User: The target is a Ubiquitin Mut7-C domain-containing protein from Clostridiaceae.

Target sequence: MIKVNAKAFAMLSKYIETNKNFEILVEEGSTLRDVLNKLGLPEDEIFTCTINGENATLDDKVKDGDNVGFYPYLGGG

Starting antibody Fv, numbered sequentially along each chain: VH: EVTLKESGPALVKPTQTLTLTCTFSGFSLDDEYNMVGWIRQPPGKALEWLANILVEDVKLYNPSLKNRLTISKDTSKNQVVLTMTNMDPVDTATYYCARIRTNAFDVWGQGTMVTVSS VL: DIQMTQSPSSLSASVGDRVTITCLASEDIRGRLAWYQQKPGKAPKLLIYAADTLQSGVPSRFSGSGSGTDYTLTISSLQPEDFATYYCQQMFTTVVTFGGGTKVEIK

Folding the sequences together gives this model.
């Protein structure tokens, strides 16, 4: 298991409690999609994501201690 | 009221670097719901997207121009700056900044015409 | 990159006509499409976002429809002030692309 520090922005916070920052445990070799799914975030609402401030895709693998961000499509409700 | 205004030189020589500033009011880039982007339009031609900047300094660029573009922001001044290197006469266009809130550009600046001429 | 193909590139119509402009995306953009109006010498103005949602302040004669790759802007009864060029735009991906535009001329 590896530890990832995750953030979810704007209206995505409604899918995770009021805490926008938290550590999450995932298996070694996990992707951003695996982190997304463990957080309960719907993939179809994700506009972009980052690993350590750099643009990434949901297929990119995460490493122990990574900081990840999920950014939604804005509006369109 | 939300407004944006572009400023910068009207005339640039080939090979020079263009720096454009977007000064906006009525919203903040600290608000996670706002993004700002840059779009250009050569005379008589279609709109072409250049770059967007989001919360947490996330920067997105048109891949065909990525080597030439830098976008940055100064949230305390309500400004976004676009730098484009190695200007060429084909880069002659009106340059717009615009706010994004609906994954669409909902408020536009008036635009600034930049002519690149030897 | 997602290519956006607008048709027609231009059209002429009379006041009162129903006008339809189409936009074809090279891949499914899941309704993440906007329509803009641009009059000569002016910045573009957002008309429709999310394929079918009318922007505040835009007259109800404008409507958007479509899904997947095929999208349509309709003007139900063309008015003299609707003389303009219209653009579609996708922001489904982080690389934003516009259509080539449709020039609407009033007879």
């Amino acid at each position: 298991m590896i530890k990832v520090n995750a953030k979810a922005f704007a209206m995505l916070s409604k899918y995770i409690e009021t805490n926008k920052n938290f550590e999450i445990l995932v298996e070694e070799g996990s992707t951003l999609r695996d982190v997304l799914n463990k957080l309960g975030l719907p993939e179809d609402e994700i506009f972009t994501c980052t690993i350590n401030g750099e643009n990434a895709t949901l297929d990119d693998k995460v490493k122990d201690g990574d900081n990840v961000g999920f950014y939604p499509y804005l509006g369109g409700g | 009221e939300v407004t944006l205004k572009e400023s910068g030189p009207a005339l640039v020589k080939p090979t020079q670097t263009l720096t454009l500033t977007c000064t906006f009011s009525g919203f903040s880039l600290d608000d996670e719901y706002n993004m700002v982007g840059w779009i250009r339009q050569p005379p008589g031609k279609a709109l072409e997207w250049l770059a967007n900047i989001l919360v947490e300094d996330v920067k997105l660029y048109n891949p065909s121009l990525k080597n030439r573009l830098t976008i940055s922001k100064d949230t305390s001044k309500n400004q976004v700056v676009l730098t484009m290197t190695n200007m060429d006469p084909v880069d002659t266009a009106t340059y717009y900044c615009a706010r994004i809130r609906t994954n669409a550009f909902d408020v536009w600046g008036q635009g600034t015409m930049v002519t690149v001429s030897s | 990159d997602i290519q956006m193909t607008q048709s027609p590139s231009s059209l002429s119509a009379s006041v009162g006509d129903r006008v339809t402009i189409t936009c074809l995306a090279s891949e499914d953009i899941r309704g993440r499409l906007a329509w803009y109006q641009q009059k000569p010498g002016k910045a573009p103005k957002l008309l429709i976002y999310a394929a079918d949602t009318l922007q505040s302040g835009v007259p109800s004669r404008f409507s958007g429809s479509g899904s997947g790759t095929d999208y349509t802007l309709t003007i139900s009864s063309l008015q003299p002030e609707d003389f303009a060029t219209y653009y579609c735009q996708q922001m489904f991906t982080t690389v934003v692309t516009f259509g080539g535009g449709t020039k609407v001329e009033i007879k």

Model: All structures and binding effects here are computed predictions, not measurements.

User: How would you describe the impact of heavy-chain E56->I / light-chain R32->N on binding?

Model: Strongly negative, most likely. Heavy-chain E56 starts out forming a salt bridge with target K7 and touching F9, while light-chain R32 lies against target Y73. Isoleucine cannot pair charges and asparagine has less reach, but the variant cannot be placed reliably, so the cause is uncertain. The starting design remains the reference.

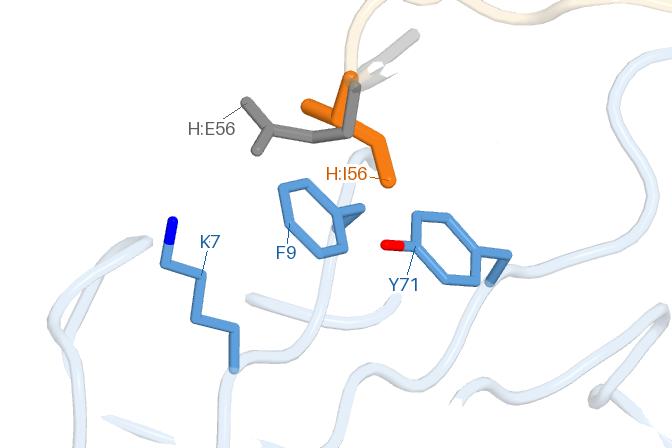
Heavy-chain E56->I, with the old side chain gray, the new one orange, and target K7, F9 and Y71 blue. Throughout, dashed lines are the polar contacts of just the one model drawn; only those that persist from model to model count as bonds in the text.

User: Heavy-chain E32->L / M35->F: keep or toss, binding-wise?

Model: Toss; predicted binding worsens. Leucine only grazes target F9 and A10, giving up glutamate's salt bridge to K20 and hydrogen bond to the A10 backbone. Phenylalanine keeps methionine's contact with target L74 but loses F47, perhaps being too rigid. Heavy-chain Y33 also loses its bond to the target M11 backbone.

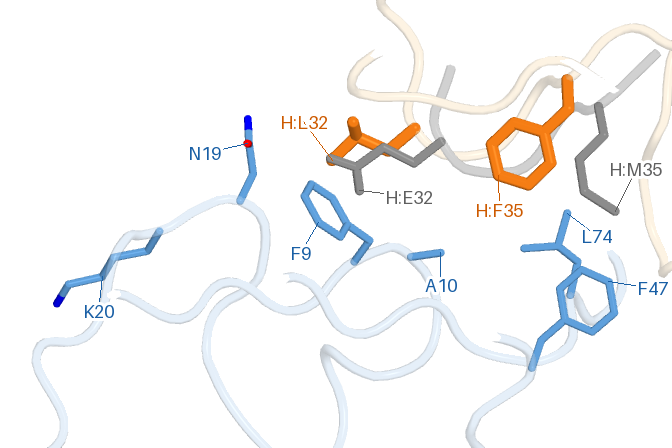
Heavy-chain E32->L / M35->F near target F9, A10, K20, F47 and L74.

User: After light-chain M91->R / F92->V, how well does this antibody bind?

Model: Probably less well than before. Arginine still touches target F47, but brings a charge to that nonpolar ring. Valine keeps the backbone hydrogen bond to target Y73 without phenylalanine's packing, and heavy-chain N103 loses a bond to the target L74 backbone.

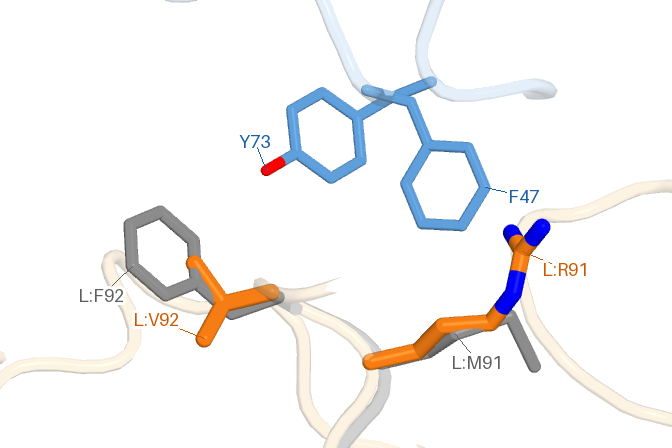
Light-chain M91->R / F92->V beside target F47 and Y73.

User: Is the interaction likely to be reinforced by light-chain M91->L / F92->V?

Model: No, likely undermined. Leucine preserves the contact with target F47 and is uncharged, so charge alone cannot explain both results. Valine again gives up packing against target Y73, and the heavy-chain K59 backbone loses its bond to target N55.

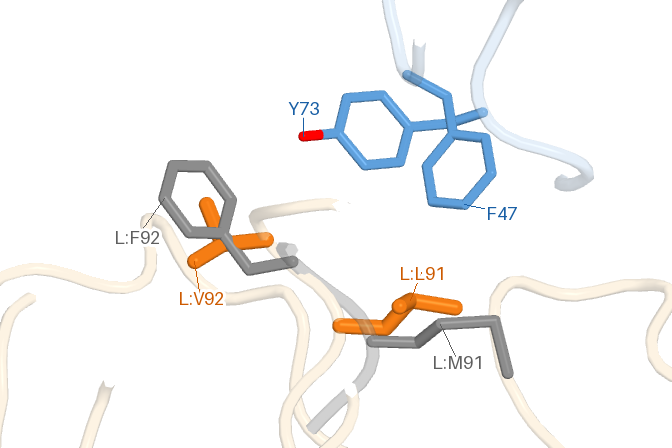
Light-chain M91->L / F92->V beside target F47 and Y73.

User: What is the impact of heavy-chain L60->F / light-chain R32->Y on binding?

Model: Positive, most likely, and this becomes the reference. Heavy-chain position 60 trades target F47 for T48 and N55, while the new tyrosine meets target Y73, where a ring may fit better than arginine. Heavy-chain L54 gains contact with target Y71, and light-chain R30 bonds to the target D44 backbone. Either mutation could be responsible.

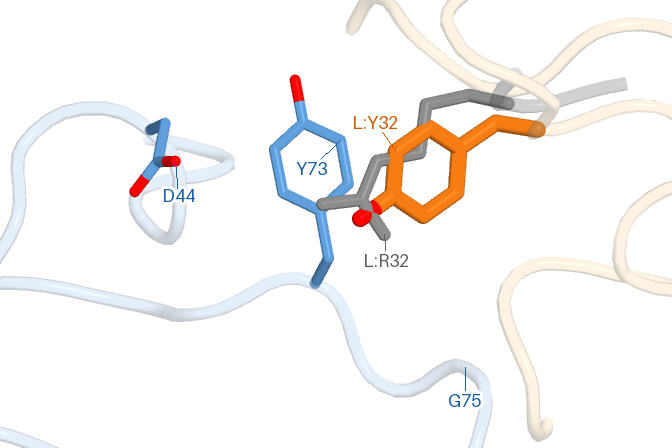
Light-chain R32->Y with target D44, Y73 and G75.

User: Heavy-chain T102->S / light-chain F92->R: keep or toss?

Model: Toss; modelled binding worsens sharply. Serine, like threonine, merely brushes target L74 and G75. Arginine retains the backbone bond to target Y73 but not the ring's packing. Its charge may be unwelcome, though the two effects cannot be separated.

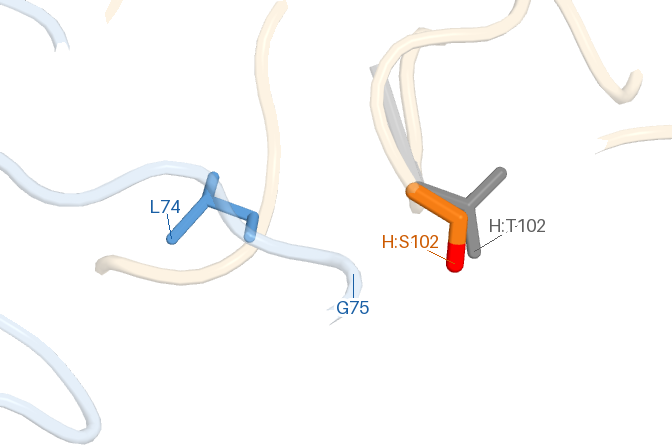
Heavy-chain T102->S near target L74 and G75.

User: After light-chain F92->V alone, how well does it bind?

Model: Probably about as well as before, so the reference stays. The backbone bond to target Y73 survives and the packing goes. Possibly in compensation, light-chain R30 now touches and bonds to that tyrosine, and heavy-chain E32 pairs with target K20. The ring seems dispensable, which casts suspicion on light-chain position 91 in the earlier pairs, although their reference differs.

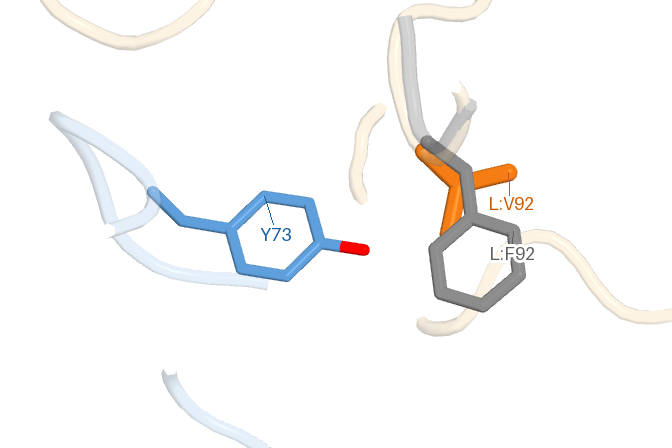
Light-chain F92->V beside target Y73.

User: Is the interaction likely to be reinforced by heavy-chain L54->I / light-chain Y32->M?

Model: No, likely weakened. The positions still touch target Y71 and Y73, respectively, and polar contacts even appear with target K7 and G75. The contacts do not explain the decline.

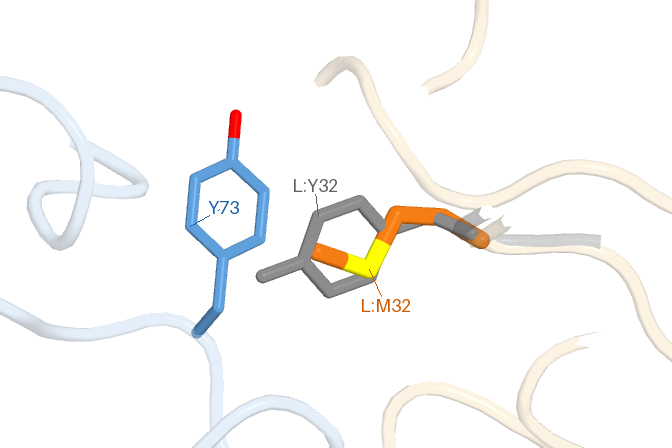
Light-chain Y32->M beside target Y73.

User: How would you describe the impact of heavy-chain V58->R / light-chain F92->L?

Model: Very negative, most likely. Arginine keeps valine's contact with target Y71, adds T50, and hydrogen-bonds to N55 and the G53 backbone. Leucine retains only the backbone bond to target Y73. Since valine is tolerated at light-chain position 92, arginine is the likelier cause: burying its charge may cost more than the new bonds repay.

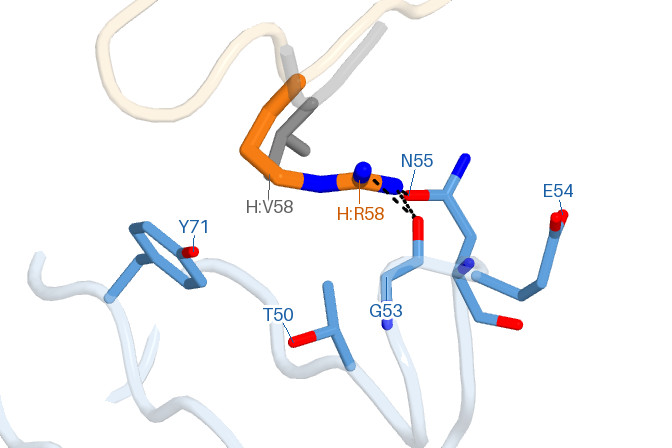
Heavy-chain V58->R among target T50, G53, N55 and Y71.

User: Heavy-chain V55->G / N103->I: keep or toss?

Model: Toss; expected binding falls steeply. In the reference, valine rests against target F9 and Y71, while asparagine touches Y73 and bonds to the L74 backbone. Glycine has no side chain to pack, and isoleucine's cannot hydrogen-bond. Both may matter, but there is no dependable model of this complex.

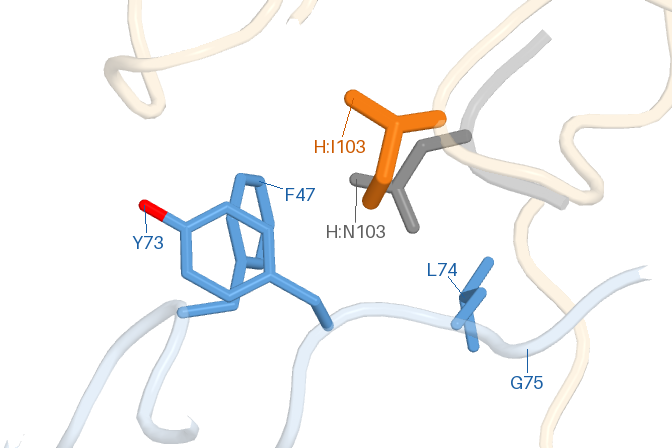
Heavy-chain N103->I with target F47, Y73, L74 and G75.

User: After heavy-chain N103->Q, how well does it bind?

Model: Probably better than before, making this the reference. Glutamine keeps the contact with target Y73 and the bond to the L74 backbone, and now also packs against L74. Its extra methylene plausibly adds nonpolar contact while preserving the amide, outweighing the lost contact between light-chain M91 and target F47.

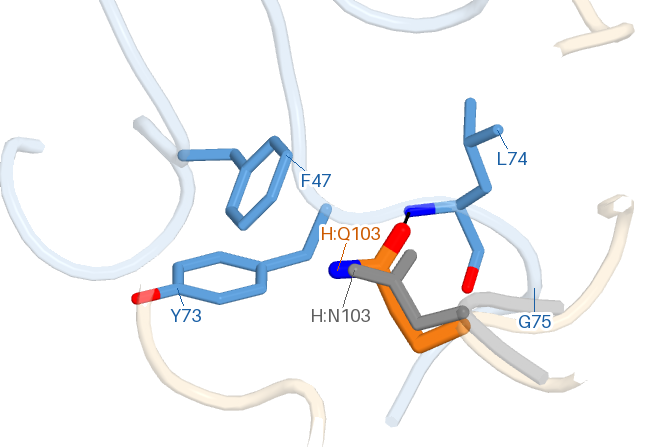
Heavy-chain N103->Q with target F47, Y73, L74 and G75.

User: Is heavy-chain N34->V likely to reinforce the interaction?

Model: No, it likely undermines it. Neither residue touches the target consistently, so the effect seems indirect, perhaps through loop shape. Heavy-chain E32 loses its packing with target F9 and A10 and its bond to the A10 backbone, although light-chain M91 regains target F47.

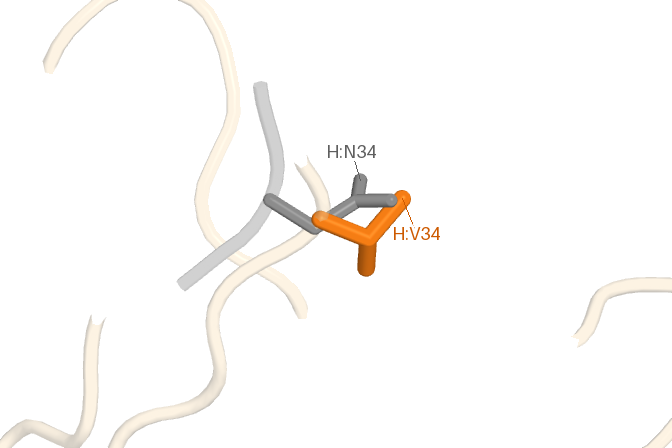
Heavy-chain N34->V, with no target residue near enough to show.

User: What impact does light-chain Y32->L / T94->S have on binding?

Model: Negative, most likely. Leucine still meets target Y73, and serine target F47. The smaller side chains may cover those rings less fully, but the unchanged contacts leave the reason open.

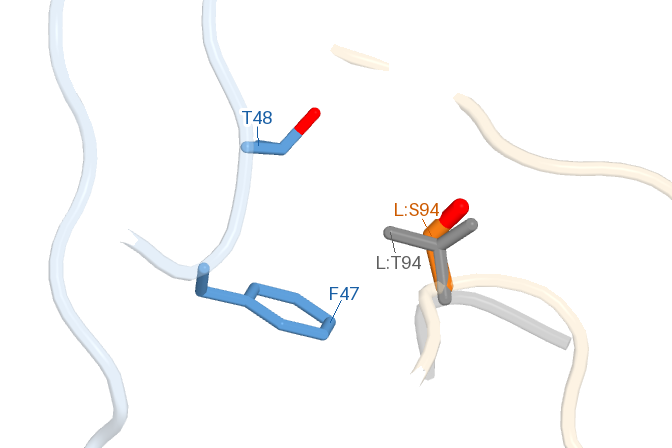
Light-chain T94->S near target F47 and T48.

User: Heavy-chain Q103->F / light-chain T94->P: keep or toss?

Model: Toss; predicted binding is far worse. Phenylalanine adds contact with target F47 but cannot make glutamine's bond to the L74 backbone. Heavy-chain M35 loses target F47 and L74, possibly crowded out, and heavy-chain Y33 loses its bond to target M11. Proline still touches target F47 but may distort its own loop.

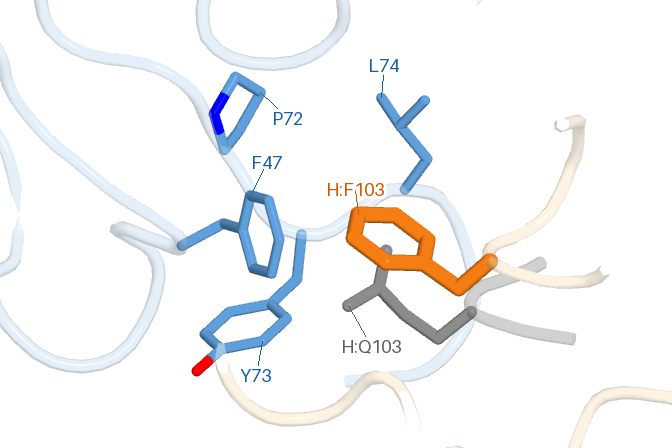
Heavy-chain Q103->F among target F47, P72, Y73 and L74.

User: After heavy-chain L54->K / light-chain Y32->F, how well does it bind?

Model: Probably less well. Lysine keeps leucine's contact with target Y71, while phenylalanine holds Y73 and adds G77. Heavy-chain F60 trades target N55 for F47. The added charge or the missing hydroxyl could be the cost; the contacts do not settle it.

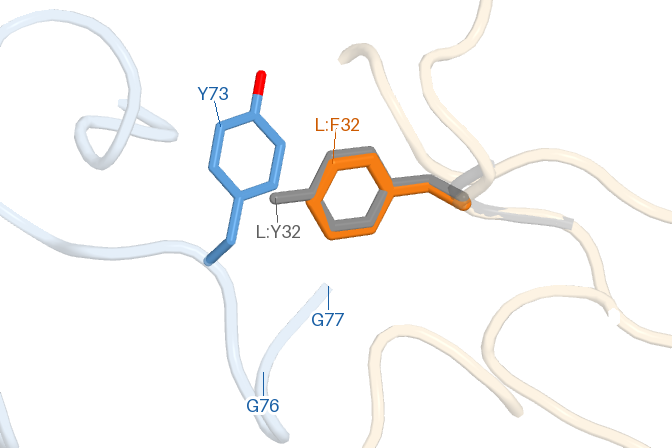
Light-chain Y32->F near target Y73, G76 and G77.

User: Is the interaction likely to be reinforced by heavy-chain N34->V / I100->V?

Model: Yes, likely reinforced, and this becomes the reference. Both valines only skim target L74, as the isoleucine does. Heavy-chain E32 again releases target F9 and A10, but now heavy-chain Y33 packs against target P72 and L74 and bonds to the P72 backbone. Since N34->V alone is unfavorable, trimming position 100 may give the neighboring loop room to settle. Whether I100->V helps by itself is unknown.

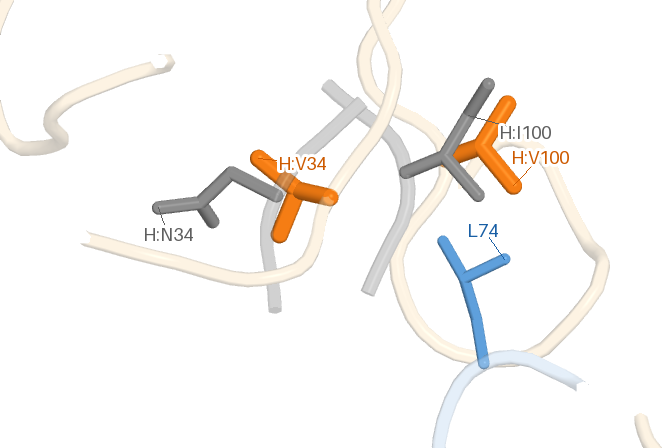
Heavy-chain N34->V / I100->V near target L74.

User: How would you describe the impact of heavy-chain Y33->L / light-chain F92->W?

Model: Strongly negative, most likely. Leucine keeps target A10, P72 and L74, but loses Y71 and the bond to the P72 backbone. Tryptophan preserves phenylalanine's contacts with target Y73. Elsewhere, heavy-chain E56 and F60 lose target Y71 and F47, respectively.

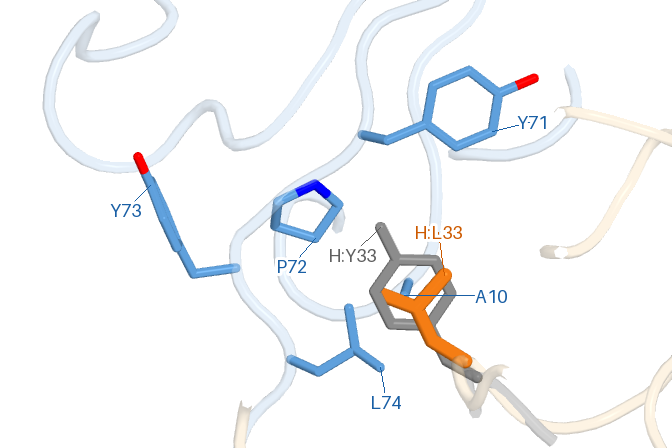
Heavy-chain Y33->L among target A10, Y71, P72 and L74.

User: Heavy-chain Y33->L / K59->Y: keep or toss?

Model: Toss; computed binding is much weaker. Position 59 still bonds to target N55 through its backbone. Leucine again forfeits target Y71 and the P72 bond, and heavy-chain V55 and E56 also lose that tyrosine. Two large declines sharing Y33->L implicate it, though neither isolates it.

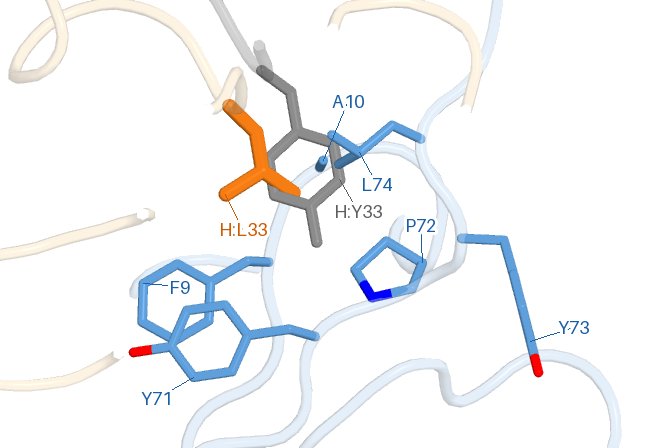
Heavy-chain Y33->L with target F9, A10, Y71, P72 and L74.

User: Which design is best overall?

Model: The one carrying heavy-chain N34->V / L60->F / I100->V / N103->Q and light-chain R32->Y, predicted to bind far better than the start.

Its sequence: VH: EVTLKESGPALVKPTQTLTLTCTFSGFSLDDEYVMVGWIRQPPGKALEWLANILVEDVKFYNPSLKNRLTISKDTSKNQVVLTMTNMDPVDTATYYCARVRTQAFDVWGQGTMVTVSS VL: DIQMTQSPSSLSASVGDRVTITCLASEDIRGYLAWYQQKPGKAPKLLIYAADTLQSGVPSRFSGSGSGTDYTLTISSLQPEDFATYYCQQMFTTVVTFGGGTKVEIK

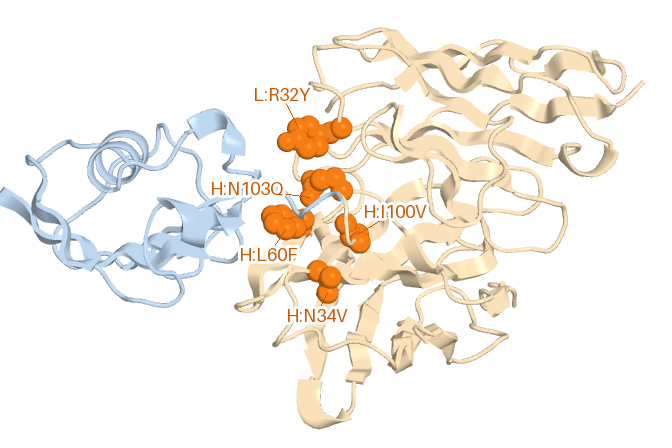
The final complex, with the target pale blue, the antibody pale orange and mutated side chains as orange spheres.

User: What does this target want from a binder?

Model: The predictions favor covering target F47 and the stretch from Y71 to L74 while hydrogen-bonding to that stretch's backbone. Heavy-chain Y33 and Q103 each supply packing and a bond, and valines are favored together at heavy-chain positions 34 and 100. Around target Y71, the preference is for nonpolar heavy-chain L54, V55 and V58. Heavy-chain M35 and F60 and light-chain T94 cover target F47. Target Y73 is best served by tyrosine at light-chain position 32 and a backbone bond from light-chain position 92, where phenylalanine or valine will do.

Judging mostly from paired mutations, the predictions disfavor positive charges at heavy-chain positions 54 and 58, purely nonpolar side chains at heavy-chain positions 33 and 103, and replacing light-chain M91.